The target was ribosomal protein S18-alanine N-acetyltransferase from Actinomycetaceae.

Target sequence: MTGVPVEFHQAKPGDEEILVALEEALFPEDPWTWGMIADELASPFSTYYLAALPDGPDLQVVGYGGVKVVGDGADIMTIGVFPHLRGQGLGKQILDLLVSRAREAGADYVFLEVRESNEAARRLYERSGFIVLDRLRGYFKNPLEDGIAMRLDLTN

Starting antibody Fv, with each chain numbered sequentially: VH: QVQLVQSGAEVKKPGASVKVSCKASGYTSNGLLMHWVRQAPGQGLEWMGYINLYSGITKYHQNFKDRVTMTRDTSISTAYMELSRLRSDDTAVYYCARPKSILRGSSPFVYWGQGTTVTVSS VL: DIVMSQSPSSLSASVGDRVTITCKSSQSITVPNYDLNYLAWYQQKPGKSPKLLIYWASNRASGVPDRFSGSGSGTDFTLTISSLQPEDFATYYCQQSRDLTTFGQGTKLEIK

The two are predicted to dock like this:
Amino acid sequence: MTGVPVEFHQAKPGDEEILVALEEALFPEDPWTWGMIADELASPFSTYYLAALPDGPDLQVVGYGGVKVVGDGADIMTIGVFPHLRGQGLGKQILDLLVSRAREAGADYVFLEVRESNEAARRLYERSGFIVLDRLRGYFKNPLEDGIAMRLDLTN
Amino acid sequence: QVQLVQSGAEVKKPGASVKVSCKASGYTSNGLLMHWVRQAPGQGLEWMGYINLYSGITKYHQNFKDRVTMTRDTSISTAYMELSRLRSDDTAVYYCARPKSILRGSSPFVYWGQGTTVTVSS
Amino acid sequence: DIVMSQSPSSLSASVGDRVTITCKSSQSITVPNYDLNYLAWYQQKPGKSPKLLIYWASNRASGVPDRFSGSGSGTDFTLTISSLQPEDFATYYCQQSRDLTTFGQGTKLEIK
């Protein structure tokens, strides 16, 4: 999003419909259920953000992401960007925000899992300092696919 | 401001199908769900399901799962609900509905269509 | 499904009366640690679409008179009309949105 300001809004209880819609739009093969999303928004361990652009007097949601922090570890729960807005740095902006939230919450490590075939996401994570930990056979379903486990060490 | 305008009343025989349309105007958001709710004469509101207007994914209440099909045409901002194998107890007013704001939209339904009366009689 | 049960099914009252309608869910619809409830109330007049009155159990929707109020938490919720007006004779529905959505069966409020 070169030159276009993206606003980030923390998702709160009451935002389930937009998150359900985003899950179904971006991860249609195995989206989270309405109840699971409600649980995530109510959880004290999870933080979700909506990325939005101005749209006249309204906002257009263009992506989202979430992080869960328990103790000294954090997990990137999801990062999603609408296809027509991909390749413009929004994924990195979301990732940076989630990592910043994890650091703020006292995590020493950030973990994620990514589909083996998702070359763009794997490059983003590697350039952001994530290292490969392991290959997880059959980790992803619908379709069945191996996952790559990655970790970022937080030092600052 | 958002307006939801539905297709006109229908009279059908048992065993037929009906397809109700709901055209949205005045809204600019994407990825929203469109819900469908029906009301038989003298009865309460019954949630039928929703369609994701972006992906086309649907969730149907189990009472309608085998007979309802929800679709959309994004080029004309219109959602559709089709109910097949109609029975006399499908006589009802059918509504489309959605929340006001994307960010605070998990409930309630602020915007409702005007309703479409479907009468099923022999 | 989270089942929503309203009480009473019908009610007769006079202009100026205080009216109370209850709604009970089969399981808690309160958001833990947020004091927020996934409950809404609607008013519907014959031949018209439902109109939102109350959201999150206690918040009045835009343009709703302050004689309408909502309260409750967990599984037990109440809609109160403090001084009934002629335009308030209608059917009232509660709705949960904790897990998908369901409506109560309705409460018909009639003039005595």
């Amino acid at each position: 999003m070169t030159g276009v300001p993206v606003e980030f809004h923390q998702a709160k209880p009451g935002d389930e419909e937009i998150l359900v819609a985003l899950e179904e739009a971006l991860f249609p093969e195995d989206p989270w259920t309405w109840g699971m999303i409600a649980d995530e928004l109510a959880s004290p361990f999870s933080t979700y953000y909506l990325a939005a652009l101005p749209d006249g007097p309204d906002l257009q949601v263009v992506g989202y992401g979430g992080v869960k922090v328990v103790g000294d570890g954090a997990d990137i729960m999801t990062i999603g960007v609408f296809p027509h807005l991909r390749g413009q740095g929004l994924g990195k902006q979301i990732l940076d925000l989630l990592v910043s939230r994890a650091r703020e919450a006292g995590a020493d490590y950030v973990f994620l899992e990514v589909r083996e075939s998702n070359e763009a996401a794997r490059r983003l994570y590697e350039r952001s300092g994530f290292i490969v930990l392991d290959r997880l056979r059959g980790y992803f379903k619908n379709p069945l696919e191996d996952g790559i486990a990655m970790r970022l060490d937080l030092t600052n | 401001q958002v307006q939801l305008v539905q297709s006109g009343a229908e009279v059908k025989k048992p065993g037929a199908s009906v397809k109700v349309s709901c055209k949205a105007s005045g809204y600019t958001s994407n990825g929203l769900l469109m819900h469908w709710v029906r009301q038989a004469p003298g009865q309460g509101l019954e949630w039928m399901g929703y369609i994701n207007l972006y992906s086309g994914i649907t969730k149907y209440h189990q009472n309608f799962k085998d007979r309802v099909t929800m679709t959309r045409d994004t080029s004309i901002s219109t959602a559709y609900m089709e109910l097949s194998r109609l029975r006399s107890d499908d006589t009802a007013v059918y509504y489309c509905a959605r929340p006001k704001s994307i960010l605070r939209g998990s409930s309630p339904f602020v915007y409702w269509g005007q309703g479409t009366t479907v009468t099923v009689s022999s | 499904d989270i089942v929503m049960s309203q009480s009473p099914s019908s009610l007769s009252a006079s202009v100026g009366d205080r009216v109370t309608i209850t709604c009970k869910s089969s399981q808690s619809i309160t958001v833990p640690n947020y004091d927020l409830n996934y409950l809404a109330w609607y008013q519907q007049k014959p031949g018209k679409s439902p109109k939102l009155l109350i959201y999150w159990a206690s918040n009045r929707a835009s343009g709703v008179p302050d004689r309408f109020s909502g309260s409750g938490s967990g599984t037990d919720f109440t809609l109160t009309i403090s001084s009934l007006q002629p335009e308030d004779f209608a059917t009232y529905y509660c709705q949960q949105s904790r897990d998908l959505t369901t409506f109560g069966q309705g409460t018909k409020l009639e003039i005595k």

All structures and outcomes here were predicted by computation, and none was measured in an experiment.

In round 1, once VL L100→G was made in CDR-L3, the predicted interaction with the target was undermined. The leucine had rested against target W34, whereas glycine made no lasting contact. The binder shifted, and although VH N30 and L32 found new contacts, VH Y50 lost target W34 and VH S106 lost its hydrogen bonding to target G14. Removing the side chain may have loosened the loop and unsettled the pose. The starting design remained the running best.

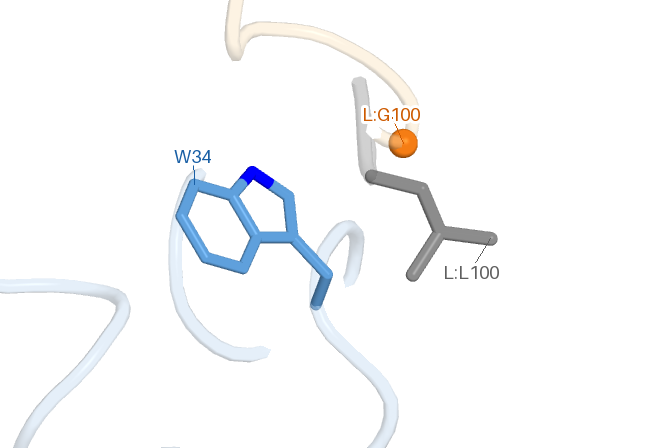
VL L100→G beside target W34, with the old side chain in gray, the new residue in orange and the target in blue. In every panel, a dashed line is a polar contact in that particular model; the text counts only contacts that most of the models share.

Round 2 tried VL Y38→H in CDR-L1, and the predicted binding outlook was negative. The tyrosine had lain against target E16 and hydrogen-bonded to it. The shorter histidine might not reach that carboxylate, but the variant could not be placed reliably on the target, so its contacts were unknown. The tyrosine stayed.

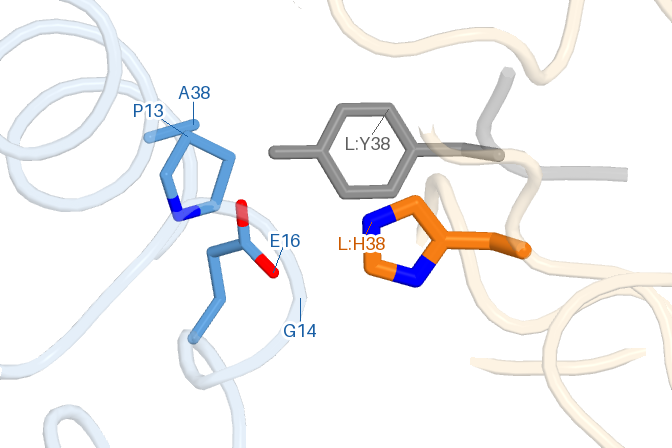
VL Y38→H with target P13, G14, E16 and A38.

The round 3 variant, VH S101→Y in CDR-H3, was expected to bind more strongly than the running best. Serine had made no consistent contact, while the tyrosine reached target I18. VH L103 also met target L59, and VH K59 formed a salt bridge with target E24, although VH S106 lost its hydrogen bonds to target G14 and E16. Covering the hydrophobic surface around target I18 and L59 probably outweighed that loss. The mutation was kept.

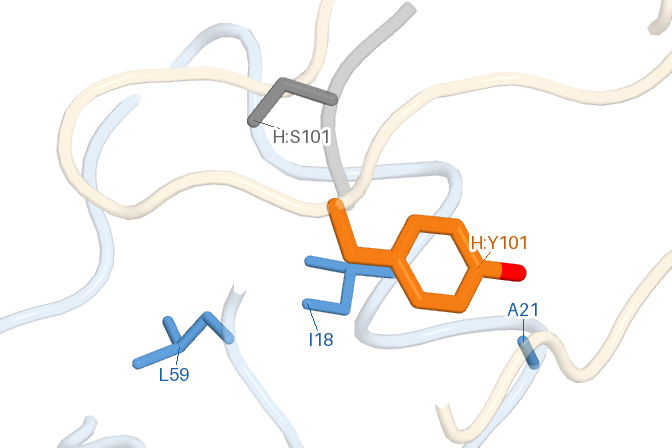
VH S101→Y with target I18, A21 and L59.

In round 4, it seemed that VH L33→M in CDR-H1 left the predicted affinity lower. Leucine had packed against target E17 and A21, whereas methionine lay against target V20 and A21. Target E24 also lost its hydrogen bond with VH N52 and its salt bridge with VH K59. Giving up target E17 and disturbing these polar contacts may together have explained the decline. The mutation was dropped.

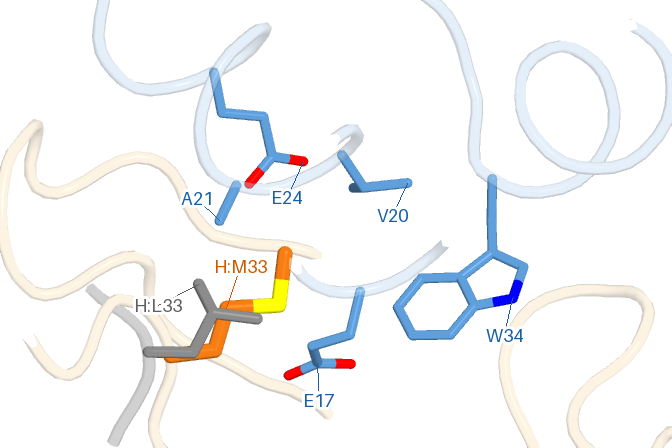
VH L33→M with target E17, V20, A21, E24 and W34.

Round 5 paired VH L53→T in CDR-H2 with VH K100→R in CDR-H3, and versus the running best this variant was predicted to be the stronger binder. Neither residue at VH 53 held a contact with the target. The arginine kept the lysine's salt bridge to target D58 and also packed against it, while VL L36 slipped off target P13. The broad guanidinium group plausibly fitted the aspartate better, but neither mutation was tested alone. Both were carried forward.

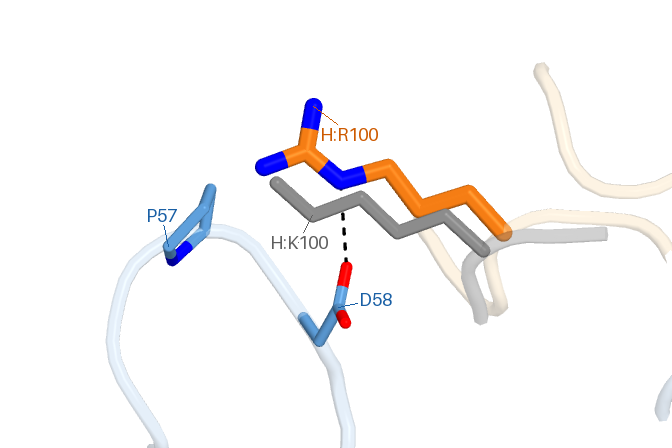
VH K100→R with target P57 and D58.

After VH N52→F in CDR-H2 and VH S106→N in CDR-H3, in round 6, the computed affinity was lower. VH N52 had hydrogen-bonded to the backbone of target A21 and touched target E24. Phenylalanine, whose ring cannot make that bond, spread over target I18, A21, L22, A25 and F82. VH N106 still bonded to target G14 but traded target I18 for E17. The binder moved, breaking the hydrogen bonds from VH H35 to target E17 and from VH Y50 to target E24. The added hydrophobic contact apparently did not repay the lost polar anchors, and both mutations were discarded.

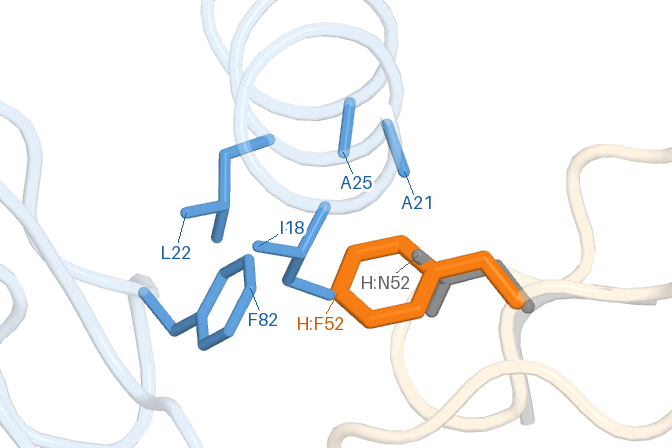
VH N52→F with target I18, A21, L22, A25 and F82, the old binder superimposed on the new pose.

In round 7, once VH N30→W and VH L33→R in CDR-H1 and VL Y34→F in CDR-L1 were made, the modelled interaction stayed about as strong as in the running best. VH N30 had only grazed target L59 and V61, and tryptophan found no stable partner. VL F34 sat on target P13 as the tyrosine had. VH R33 preserved the packing on target E17 and A21 and added salt bridges to target E17 and E24, but VH H35 and Y101 lost contacts with target E17. Gains and losses may have cancelled, and none of the mutations was kept.

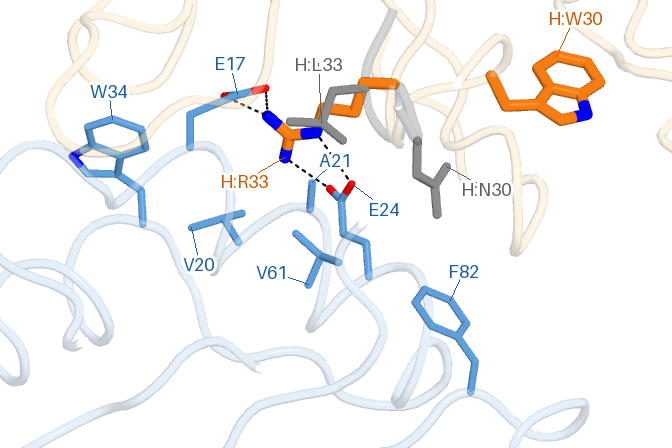
VH L33→R and VH N30→W with target E17, A21, E24, V61 and F82.

Round 8 combined VH R100→I and VH R104→W in CDR-H3, and the computed binding outlook was strongly negative. Isoleucine still touched target D58 but could not form the salt bridge. Tryptophan still touched target K12 but lacked the arginine's salt bridge to target D15 and its hydrogen bonds with target Q10 and D15. Taking positive charge away from these aspartates was the likely cause, though each mutation's share was unknown. Both arginines stayed.

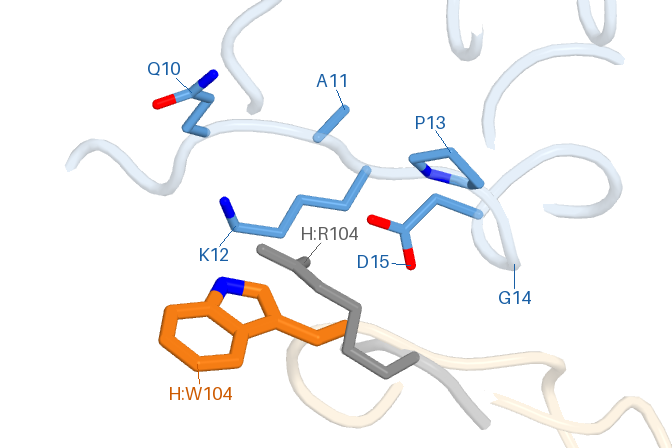
VH R104→W with target Q10, K12, P13 and D15.

The round 9 variant, VH P99→Y in CDR-H3, was predicted to bind more strongly than the running best. Proline and tyrosine both packed against target E17, so the direct contact explained little. Elsewhere, VH S106 gained hydrogen bonds to target D15, and VL V31 reached target A42. Replacing the rigid proline with a larger aromatic residue may have let the loop settle differently. This variant became the running best.

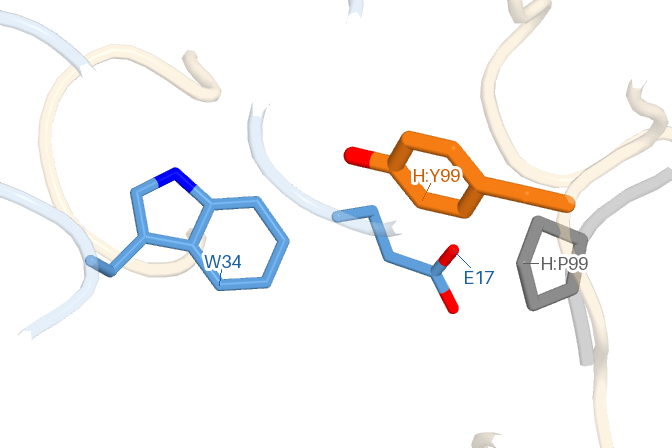
VH P99→Y with target E17 and W34.

In round 10, VH Y99→P in CDR-H3, VL V31→S in CDR-L1 and VL R98→K in CDR-L3 appeared to leave the modelled affinity far lower. The restored proline still met target E17, but the serine only brushed target P13 and A42, where valine had packed. The lysine made a backbone hydrogen bond to target W34 in place of the arginine's contact with target A38 and salt bridge to target D39. Hydrogen bonds from VH N52 to target E24 and from VH S106 to target D15 also disappeared. Undoing round 9 probably contributed, and the VL mutations may have added to the cost. All were dropped.

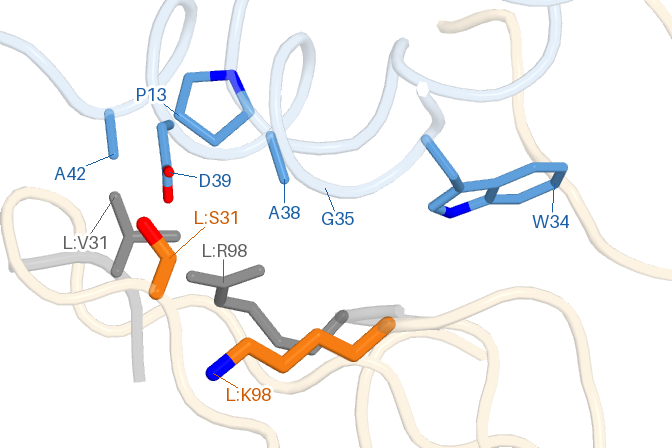
VL R98→K and VL V31→S with target P13, W34, A38, D39 and A42.

Round 11 made VH Y99→P and VH R100→K in CDR-H3 with VL L36→I in CDR-L1, and versus the running best the variant was predicted to be much the weaker binder. VH P99 and VL I36 kept their predecessors' partners, target E17 and P13 respectively. The lysine, however, lay against target P57 instead of pairing with target D58, and VH S106 lost its hydrogen bonds to target D15. This again suggested that the hold of CDR-H3 on these aspartates mattered, without singling out a mutation. The running best was unchanged.

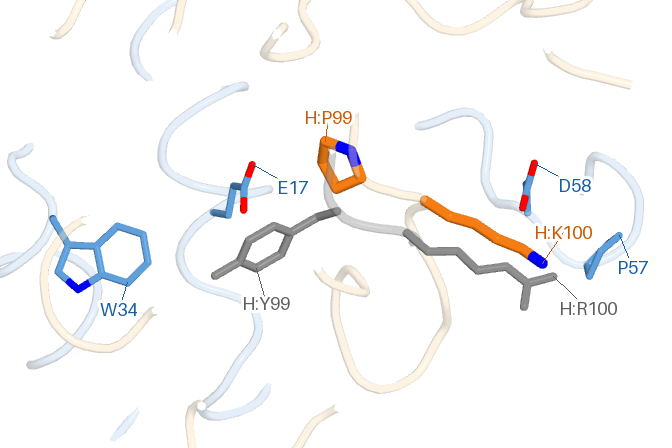
VH R100→K and VH Y99→P with target E17, W34, P57 and D58.

After VL S97→L in CDR-L3, in round 12, the predicted affinity was higher. Serine had made a backbone hydrogen bond to target W34, which leucine only skimmed. VL L36 gained target G14, but VL V31 left target A42, VL L100 left target W34, and VL R98 lost its salt bridge to target D39. These contacts did not explain the improvement, though they suggested that the lost ones were dispensable in this design. The leucine was kept.

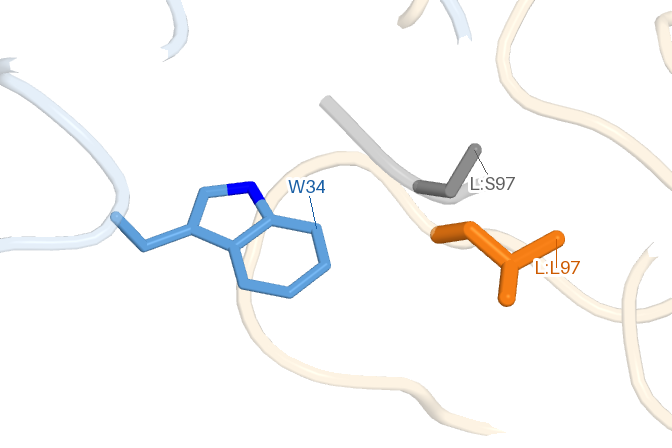
VL S97→L with target W34.

In round 13, once VL V31→R was made in CDR-L1, the computed interaction was preserved at about the level of the running best. Valine had rested on target P13, while arginine reached target A38 and formed a salt bridge with target D39. VL Y34 gained target A42, but VH Y101 stopped packing against target E17 and VL L36 left target G14. As in round 12, pairing with target D39 seemed to count for little. The mutation was not adopted.

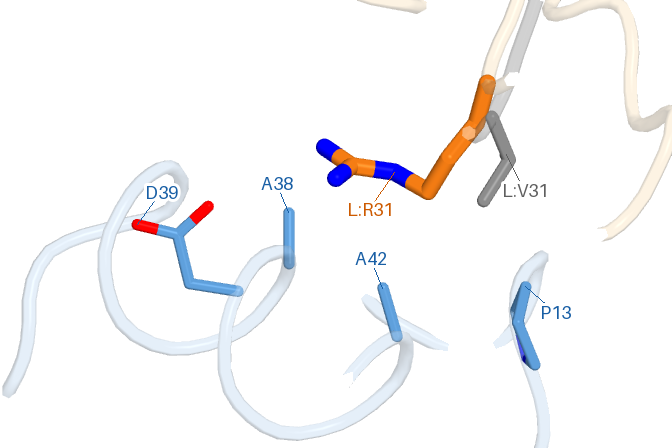
VL V31→R with target P13, A38, D39 and A42.

Round 14 tested VH N52→H in CDR-H2, and the modelled binding outlook was sharply negative. Histidine kept the hydrogen bond to the backbone of target A21 and packed against target A21, E24 and A25, but it lost the asparagine's hydrogen bond to target E24. Together with the phenylalanine in round 6, this suggested that a small amide suited this face of the helix better than a ring did. The asparagine stayed.

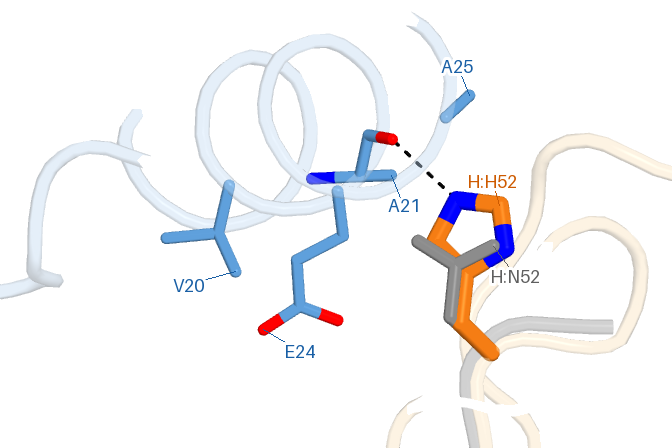
VH N52→H with target V20, A21, E24 and A25.

The round 15 variant, with VH Y101→F and VH I102→T in CDR-H3 and VL R98→Y in CDR-L3, was expected to show stronger binding than the running best. Phenylalanine gave up the tyrosine's hydrogen bond and packing with target E17 and settled among target I18, L50, L59 and V61, keeping the backbone hydrogen bond to target L59. VH T102, like the isoleucine, hardly reached the target. VL Y98 packed against target W34 where the arginine had made a backbone hydrogen bond, and VL D99 joined it there. A ring without a hydroxyl plausibly suited the hydrophobic patch better, but no mutation could be credited alone. All were carried forward.

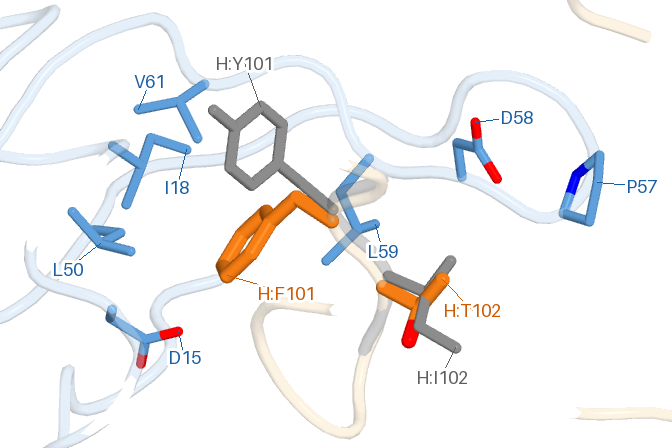
VH Y101→F and VH I102→T with target I18, L50, P57, D58, L59 and V61.

In round 16, it seemed that VH L32→Y in CDR-H1 left the predicted affinity about where it was. Tyrosine retained the leucine's contact with target I18 and added a hydrogen bond to the backbone of target L59. VH T28 also bonded to target D55, while VH S106 stopped packing against target D15. The new hydrogen bonds may have done little more than replace bonds to water. The leucine was retained.

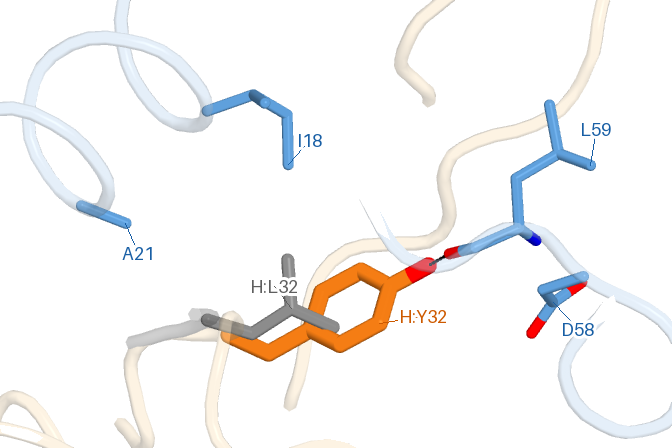
VH L32→Y with target I18, A21, D58 and L59.

Round 17 made VH L103→I in CDR-H3, and versus the running best the variant was predicted to be about as good a binder. Leucine had lain against target L59, whereas isoleucine met target H9. VH Y27 and VL V31 also picked up contacts, with no evident benefit. The position appeared to accept either aliphatic side chain, and the mutation was not kept.

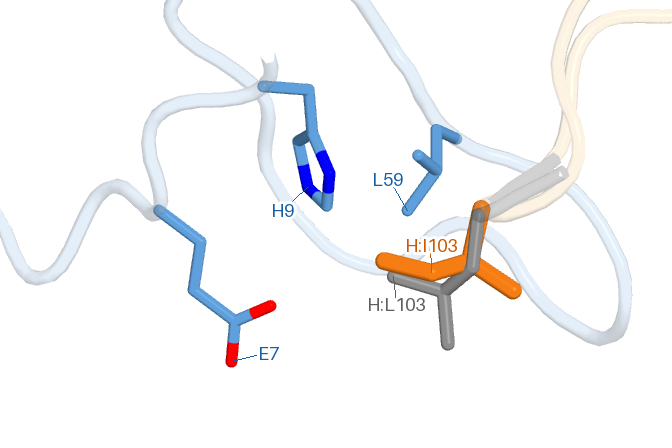
VH L103→I with target E7, H9 and L59.

The best design overall came from round 15. It carried VH L53→T, P99→Y, K100→R, S101→F and I102→T with VL S97→L and R98→Y. It was predicted to bind far better than the starting design, through a confidently modelled interface.

Final sequence: VH: QVQLVQSGAEVKKPGASVKVSCKASGYTSNGLLMHWVRQAPGQGLEWMGYINTYSGITKYHQNFKDRVTMTRDTSISTAYMELSRLRSDDTAVYYCARYRFTLRGSSPFVYWGQGTTVTVSS VL: DIVMSQSPSSLSASVGDRVTITCKSSQSITVPNYDLNYLAWYQQKPGKSPKLLIYWASNRASGVPDRFSGSGSGTDFTLTISSLQPEDFATYYCQQLYDLTTFGQGTKLEIK

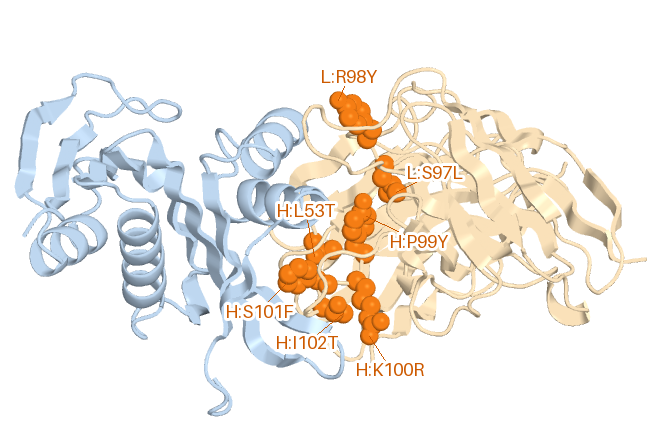
The whole final complex, with the target in pale blue, the binder in pale orange and the side chains that differ from the start as orange spheres.

The predictions favored a CDR-H3 that matched both the hydrophobic and the acidic parts of the site. That meant an aromatic ring at VH 101, phenylalanine in the best design, against target I18, L50, L59 and V61, and tyrosine rather than proline at VH 99 beside target E17. It also meant arginine at VH 100 paired with target D58, with VH R104 and the small, polar VH S106 along the target loop from K12 to D15. The evidence for the arginines came only from combined mutations.

Along the target helix bearing E17, A21 and E24, the favored designs kept leucine at VH 33 and hydrogen-bonding side chains at VH H35, Y50 and especially N52. In VL, the predictions favored tyrosine at 38 to meet target E16 and, for unclear reasons, leucine at 97, while VL Y98 covered target W34 in the best design.

The changes to avoid, by these predictions, were a ring at VH 52, methionine at VH 33, histidine at VL 38, glycine at VL 100, a return to proline at VH 99, and hydrophobic replacement of both VH R100 and R104. Variants that added salt bridges from VH 33 or VL 31, or a hydrogen bond from VH 32, brought no predicted gain.